The target was the Flp pilus assembly protein RcpC/CpaB domain-containing protein from unclassified Elusimicrobiota, possibly represented here by a single domain.

Target sequence: MKTIAIAVLLAAAPAAAGEQKEAVSQEAPAKAPAGLVKGYRGTTIPVAGHQLLFLKKGDRVDVLVTFDAKMVDKDKKERKEKITASILQNVVVINVSKPAKLDEPGVVELLLNPNEAQYAALSTSQGIVSITVRAPGDTELHPMEMASFRKLIK

Starting minibinder, 66 residues: DEEKEKFFDKMVPVVDQYLSQFGVNLTPEKKREIREELRKLFEKNGGLPSPDFAEDVKRFVKELLS

Here is the predicted structure of the unmutated complex.
């Protein structure tokens, strides 16, 4: 009596019960920490069409968001202030969808990890997203700062 | 008009940034010349920021690099 029971294991659910190679995948994830599997996202964001004029696949960009913030000064008076924040630095462009007219929005697709994708999605809902293209070889990361018109005119 | 001028205000920095990647730094006079050329290309293309206008702008800017 050969080990037909073992051979039956190999044939037990080849394609019909789903993929047996999927079962191997399932075993691997159960043992591996989540950090071993890099999750990259092709995340699309709308940007002004003129910003895409020279942009191409493989470029590195920084992503900014500009939004209205309600500020209360010591006089207890509310005022609106436009704030621009750098939310992503040195991210890769994997696709560009240019609009028919440069005064219309286009779409850029960025290669982001899950946390970066969350920031991009939140920023799109909170304000106007823009990009700045990095010079080739510029990989410097800067502290993320917020700018306001008041700080600019000091 | 005023809306057209705001569009050129947005376009000149895009050209400037692109040229800076190749080591070209524009003087204020050169920026004014580029703005006037953008206006000419815009009018040539029927006053629309169309794909034909975009191609003319790219061609013009690449000639500045040669």
């Amino acid at each position: 009596m050969k080990t037909i029971a073992i051979a039956v294991l190999l044939a037990a659910a080849p394609a019909a019960a789903g993929e047996q190679k999927e079962a191997v995948s399932q075993e691997a994830p159960a043992k591996a920490p989540a950090g071993l599997v890099k999750g990259y996202r092709g995340t699309t964001i709308p940007v002004a069409g003129h910003q895409l004029l020279f942009l191409k696949k493989g470029d590195r960009v920084d992503v900014l968001v500009t939004f209205d913030a309600k500020m209360v000064d010591k006089d207890k008076k509310e005022r609106k202030e436009k704030i621009t924040a750098s939310i992503l630095q040195n991210v890769v462009v994997i696709n560009v969808s240019k609009p028919a007219k440069l005064d219309e929005p286009g779409v850029v697709e960025l290669l982001l990890n899950p946390n970066e994708a969350q920031y991009a999605a939140l920023s799109t809902s909170q304000g106007i997203v823009s990009i700045t293209v990095r010079a080739p070889g510029d990989t410097e990361l800067h502290p993320m700062e917020m700018a306001s018109f008041r700080k600019l005119i000091k | 008009d005023e809306e057209k001028e705001k569009f050129f205000d947005k376009m000149v920095p895009v050209v400037d940034q692109y040229l800076s990647q190749f080591g070209v730094n524009l003087t204020p006079e050169k920026k004014r010349e580029i703005r006037e050329e953008l206006r000419k290309l815009f009018e040539k293309n029927g006053g629309l920021p169309s794909p034909d206008f975009a191609e003319d702008v790219k061609r013009f800017v690449k000639e500045l690099l040669s």

The site on the target comprised a largely hydrophobic patch (H50, L53 and F54), a loop from K98 to D103, and a stretch around V133. The binder met it with helices 1 and 3 and the loop preceding helix 3. Each round made substitutions in the parent, the best design so far. All structures and effects on binding were computed, and none was tested experimentally.

## Round 1

With Q17L, P49E and V61L applied, predicted binding was greatly reduced. In the parent, Q17 hydrogen-bonded to the backbone of target V133, P49 lay against target L102 and D103, and V61 touched target F54. The variant could not be placed reliably. Leucine's inability to form a side-chain hydrogen bond may have mattered, as may the new negative charge near target D103.

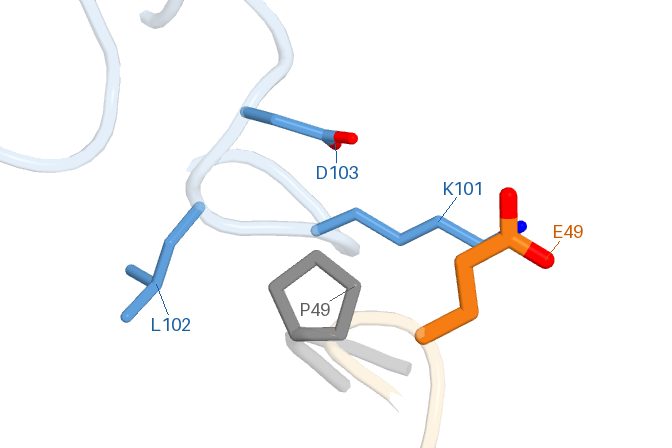
P49E laid onto the parent's pose near target K101, L102 and D103, with the old side chain gray, the new one orange and target residues blue. Here and below, any dashes link polar atoms that lie close in one sampled model; the discussion ignores those that don't recur across predictions.

## Round 2

With V14S, P51S and V61K, the binder was predicted to hold the target far less firmly. Both valines had touched target F54, with V14 also meeting target H50, while P51 rested on target A100. No dependable pose emerged, plausibly because polar side chains had replaced the nonpolar cover of an aromatic ring.

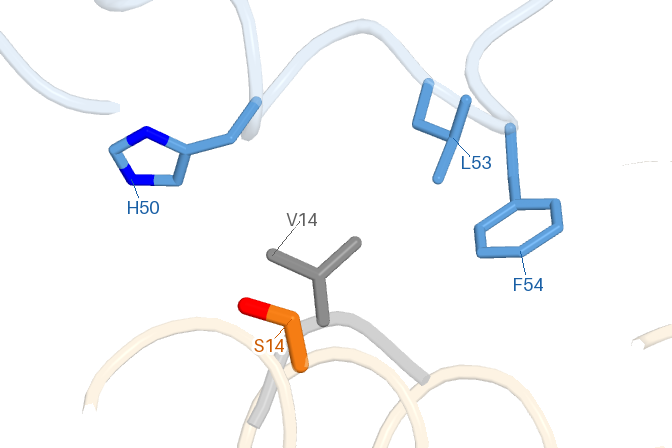
V14S laid onto the parent's pose near target H50, L53 and F54.

## Round 3

Next to the parent, the Q21N and L48E variant bound far better in the model and became the new parent. On helix 1, Q21 had only grazed the target, whereas the shorter N21 hydrogen-bonded to the backbone of target V133 and touched target A135. In the binder's loop, L48 had lacked a steady partner, but E48 formed a salt bridge with target K101. Either new polar interaction could have driven the gain.

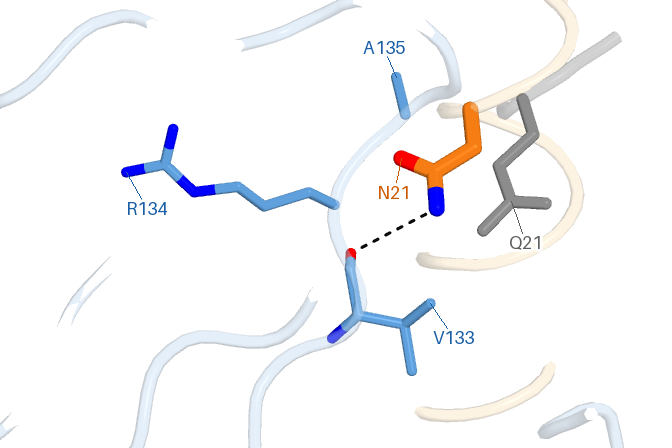
Q21N with target V133, R134 and A135.

## Round 4

In terms of predicted binding, F7M, Q17V and E48D together were neither a clear gain nor a loss, so the parent stayed. M7 still lay against target L102 and D103, D48 kept the salt bridge, and V17 settled against target T132, which Q17 had only brushed. Elsewhere, helix 1 gained some contacts and lost others. Conserving a hydrophobic residue at 7 and an acid at 48 probably helped preserve the interface.

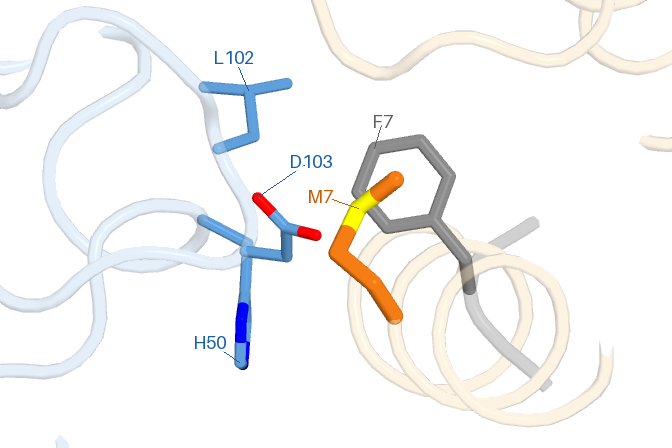
F7M with target H50, L102 and D103.

## Round 5

In the Y18W and K58L variant, the modelled association was much weaker than in the parent. Y18 had contacted target F54, and K58 had lain across target L53 and F54. Although leucine removed a positive charge near target K98, no reliable arrangement was found. Tryptophan may have been too bulky, or branched leucine a poor replacement for lysine's long chain.

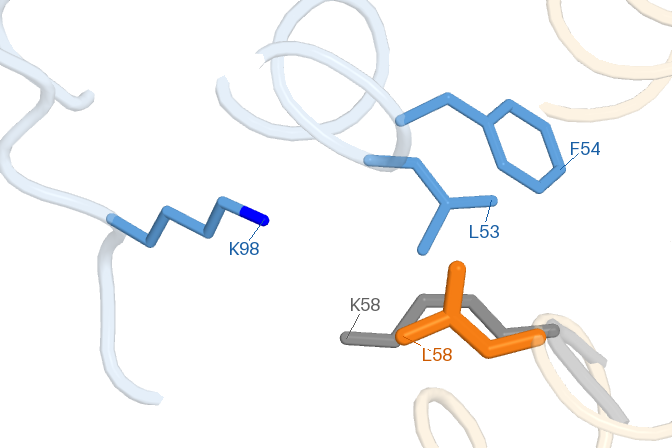
K58L laid onto the parent's pose near target L53, F54 and K98.

## Round 6

With K10I and V57E applied, expected binding fell sharply. K10 had rested against target H50, and V57 against target L53. The variant's placement was uncertain, but burying a carboxylate beside leucine would be costly, making V57E a reasonable suspect.

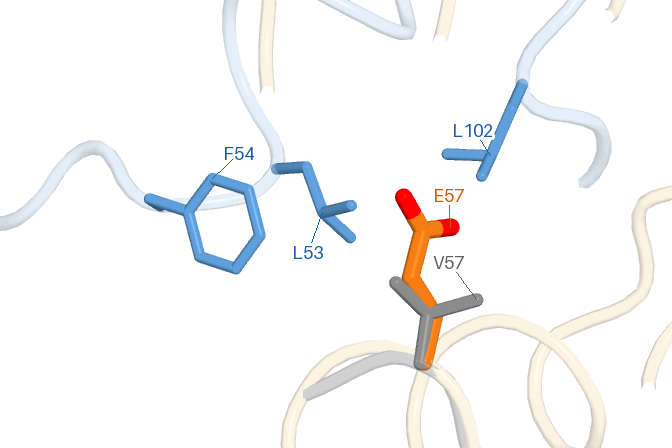
V57E with target L53, F54 and L102.

## Round 7

With M11I and P51Q, the binder held the target more firmly in the model, and both substitutions were carried forward. M11 had touched target H50 and L102, whereas I11 met target L53. P51 had simply rested on target A100; binder Q51 made a backbone-to-backbone hydrogen bond with it and also bonded to the backbone of target P99. Proline lacks an amide hydrogen, so replacing it may have enabled the backbone pairing. Binder V14 and F22 also gained contact with target L53 and P136, respectively, while P49 lost its packing against target L102.

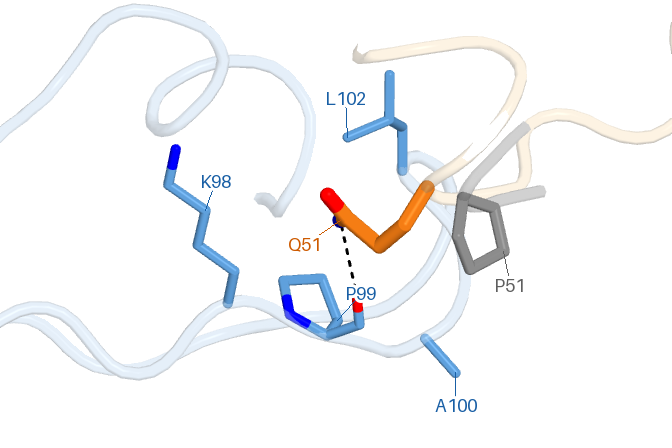
P51Q with target K98, P99, A100 and L102.

## Round 8

Next to the parent, the F53H and A54Q variant was predicted to bind far worse. Binder F53 and A54, on helix 3, had both pressed against target L102. No convincing complex formed in the model, suggesting that this leucine needed nonpolar neighbours or that glutamine crowded it.

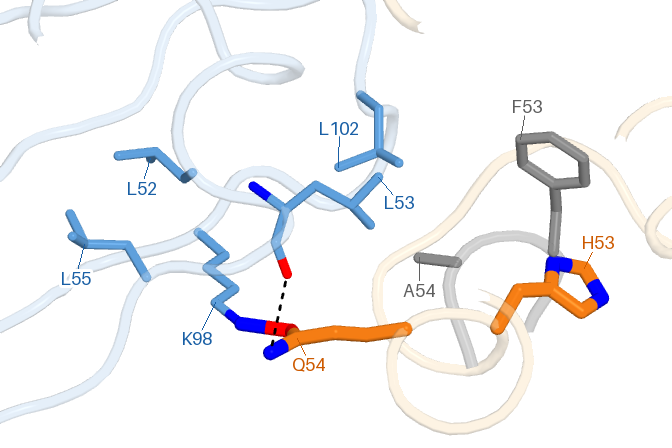
F53H and A54Q with target L53, K98 and L102.

## Round 9

In terms of computed binding, K10T with P49L was a step backward. T10 still touched target H50, and L49 kept the backbone bond to target L102 and the contact with target D103. However, binder Q51 lost its backbone bond to target A100, and V14 lost contact with target L53. Proline's rigidity may have helped position the start of helix 3.

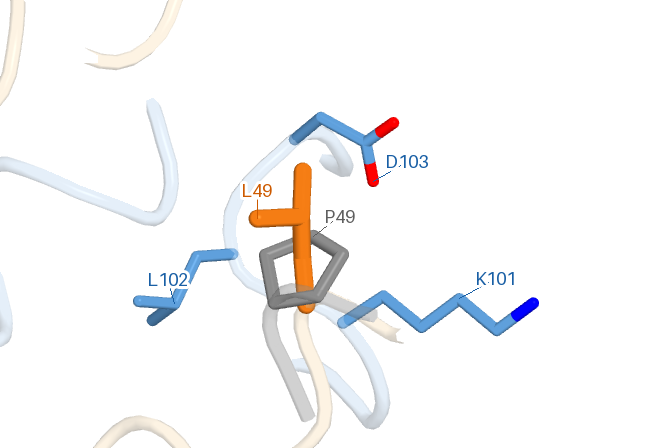
P49L with target K101, L102 and D103.

## Round 10

In the V14N and E48L variant, the predicted grip was much weaker than in the parent. N14 hydrogen-bonded to target H50 but gave up valine's packing against target H50, L53 and F54. L48 lost the salt bridge, and binder Q51 and F53 lost interactions with the same target loop. The new hydrogen bonds and added contacts around target V133 apparently did not compensate.

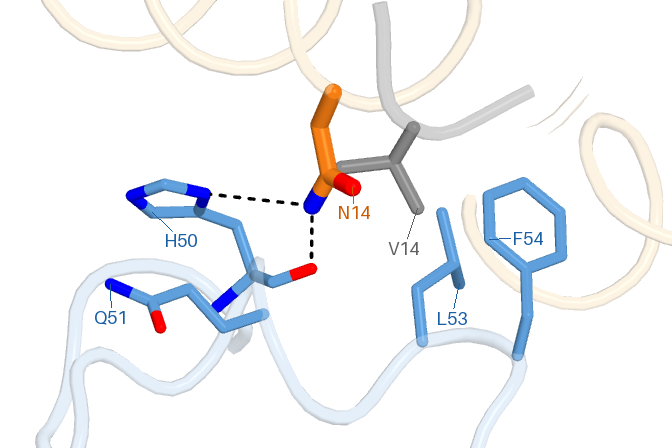
V14N with target H50, Q51, L53 and F54.

## Round 11

With F22V, P49R and A54H applied, modelled binding dropped steeply. F22 had reached target P136, P49 had paired with the backbone of target L102, and A54 had sat against that leucine. Without a trustworthy pose the cause remained unclear, though lost reach at 22, a looser loop and crowding at 54 were all plausible.

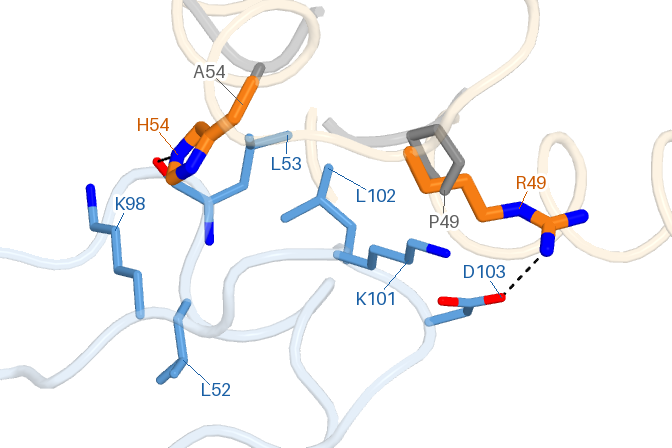
P49R and A54H with target L53, K101, L102 and D103.

## Round 12

With K10R and F53Y, the binder was expected to hold the target about as firmly, and the parent was retained. R10 kept the contact with target H50, and Y53 that with target L102. Each substitution conserved its chemistry, a long cationic chain or a six-membered aromatic ring, which probably explained the tolerance.

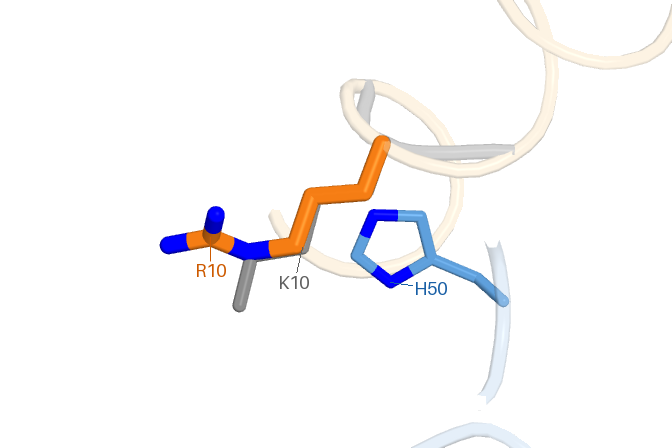
K10R with target H50.

## Round 13

Next to the parent, the F7A, K10Y and A54I variant bound far worse in the prediction. F7 and A54 had both contacted target L102, and K10 had met target H50. The variant had no well-defined position. Removing a ring at 7 while adding bulk at 54 may have spoiled the fit around the leucine.

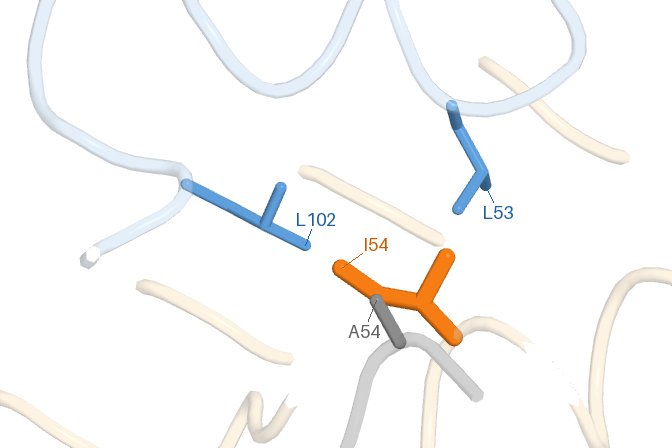
A54I with target L53 and L102.

## Round 14

In terms of predicted binding, Y18H, F42Y and S50N improved on the parent, and all were carried forward. H18 lay against target F54, as tyrosine had. Before and after, position 42 on helix 2 had no steady target contact, and loop position 50 only skimmed target A100 and K101. V14 lost contact with target L53, so the contacts did not explain the gain.

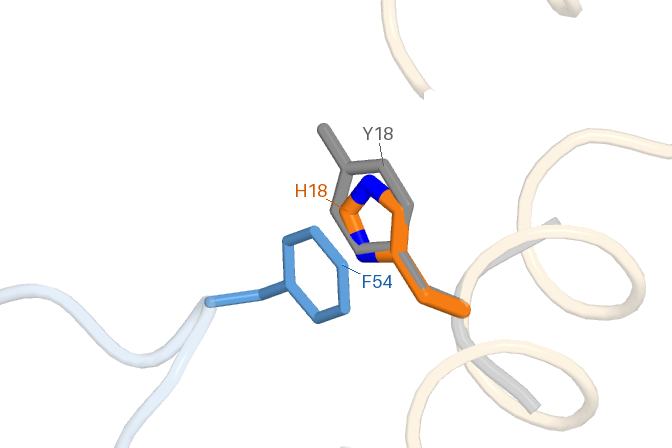
Y18H with target F54.

## Round 15

In the I11L, F22M and F53A variant, the computed association was weaker than in the parent. L11 only grazed target L53, M22 lost touch with target P136, and A53 no longer reached target L102. The E48 salt bridge also disappeared, although F7 gained contact with target H50. Thinner packing across the site was a likely cause.

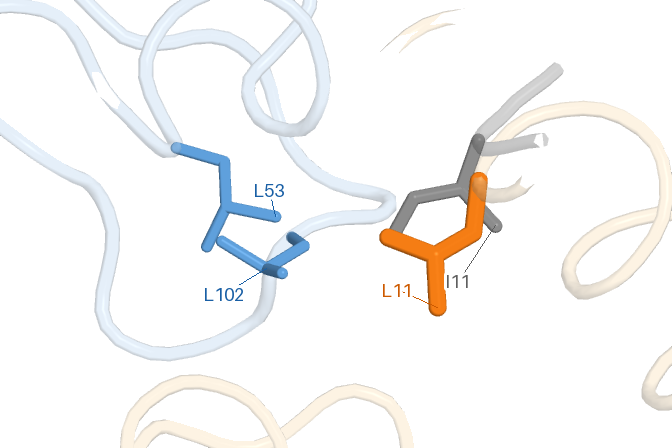
I11L with target L53 and L102.

## Round 16

With H18I and E37K applied, predicted binding was reduced. I18 still touched target F54, position 37 on helix 2 had no steady partner on the target in either form, and V57 gained contact with target L53. These contacts left the decline unexplained.

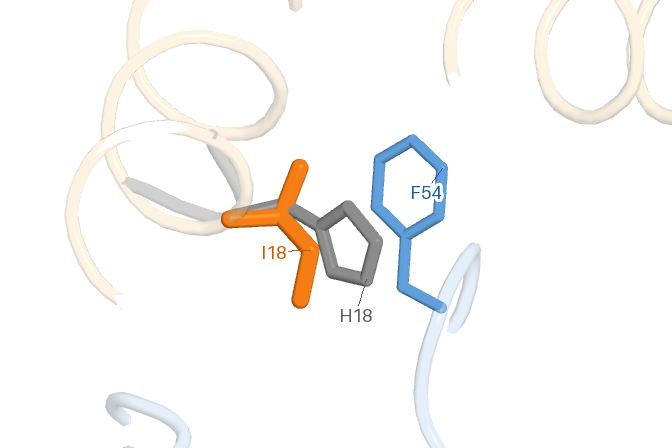
H18I with target F54.

## The final design

The best design came from round 14 and was predicted to bind far better than the start. It carried M11I, Y18H, Q21N, F42Y, L48E, S50N and P51Q.

Final sequence: DEEKEKFFDKIVPVVDQHLSNFGVNLTPEKKREIREELRKLYEKNGGEPNQDFAEDVKRFVKELLS

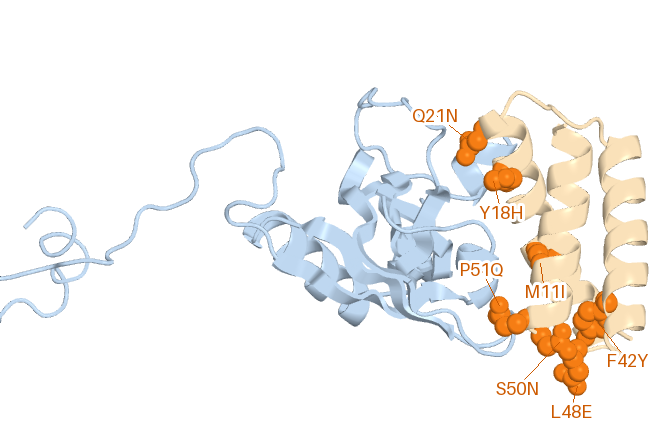
The final complex, with the target pale blue, the binder pale orange and side chains that differ from the start as orange spheres.

The predictions favored snug packing around two hydrophobic features. Target L53 and F54 were covered by the binder's branched I11, V14, V15 and V61, a modest ring at 18 and the long chain of K58, while lysine or arginine at 10 suited target H50. Target L102 was held by a large hydrophobic residue at 7, phenylalanine or tyrosine at 53 and a small alanine at 54.

Around this core, the models favored asparagine at 21 for the backbone of target V133, phenylalanine at 22 for target P136, an acid at 48 for target K101, proline at 49 beside target L102, and glutamine at 51 for the backbone of target P99 and A100. They disfavored designs with polar residues at 14, charges at 57 or 61, added bulk at 54, alanine at 7 or 53, or no proline at 49. Because substitutions always came in groups, each of these preferences remained an inference.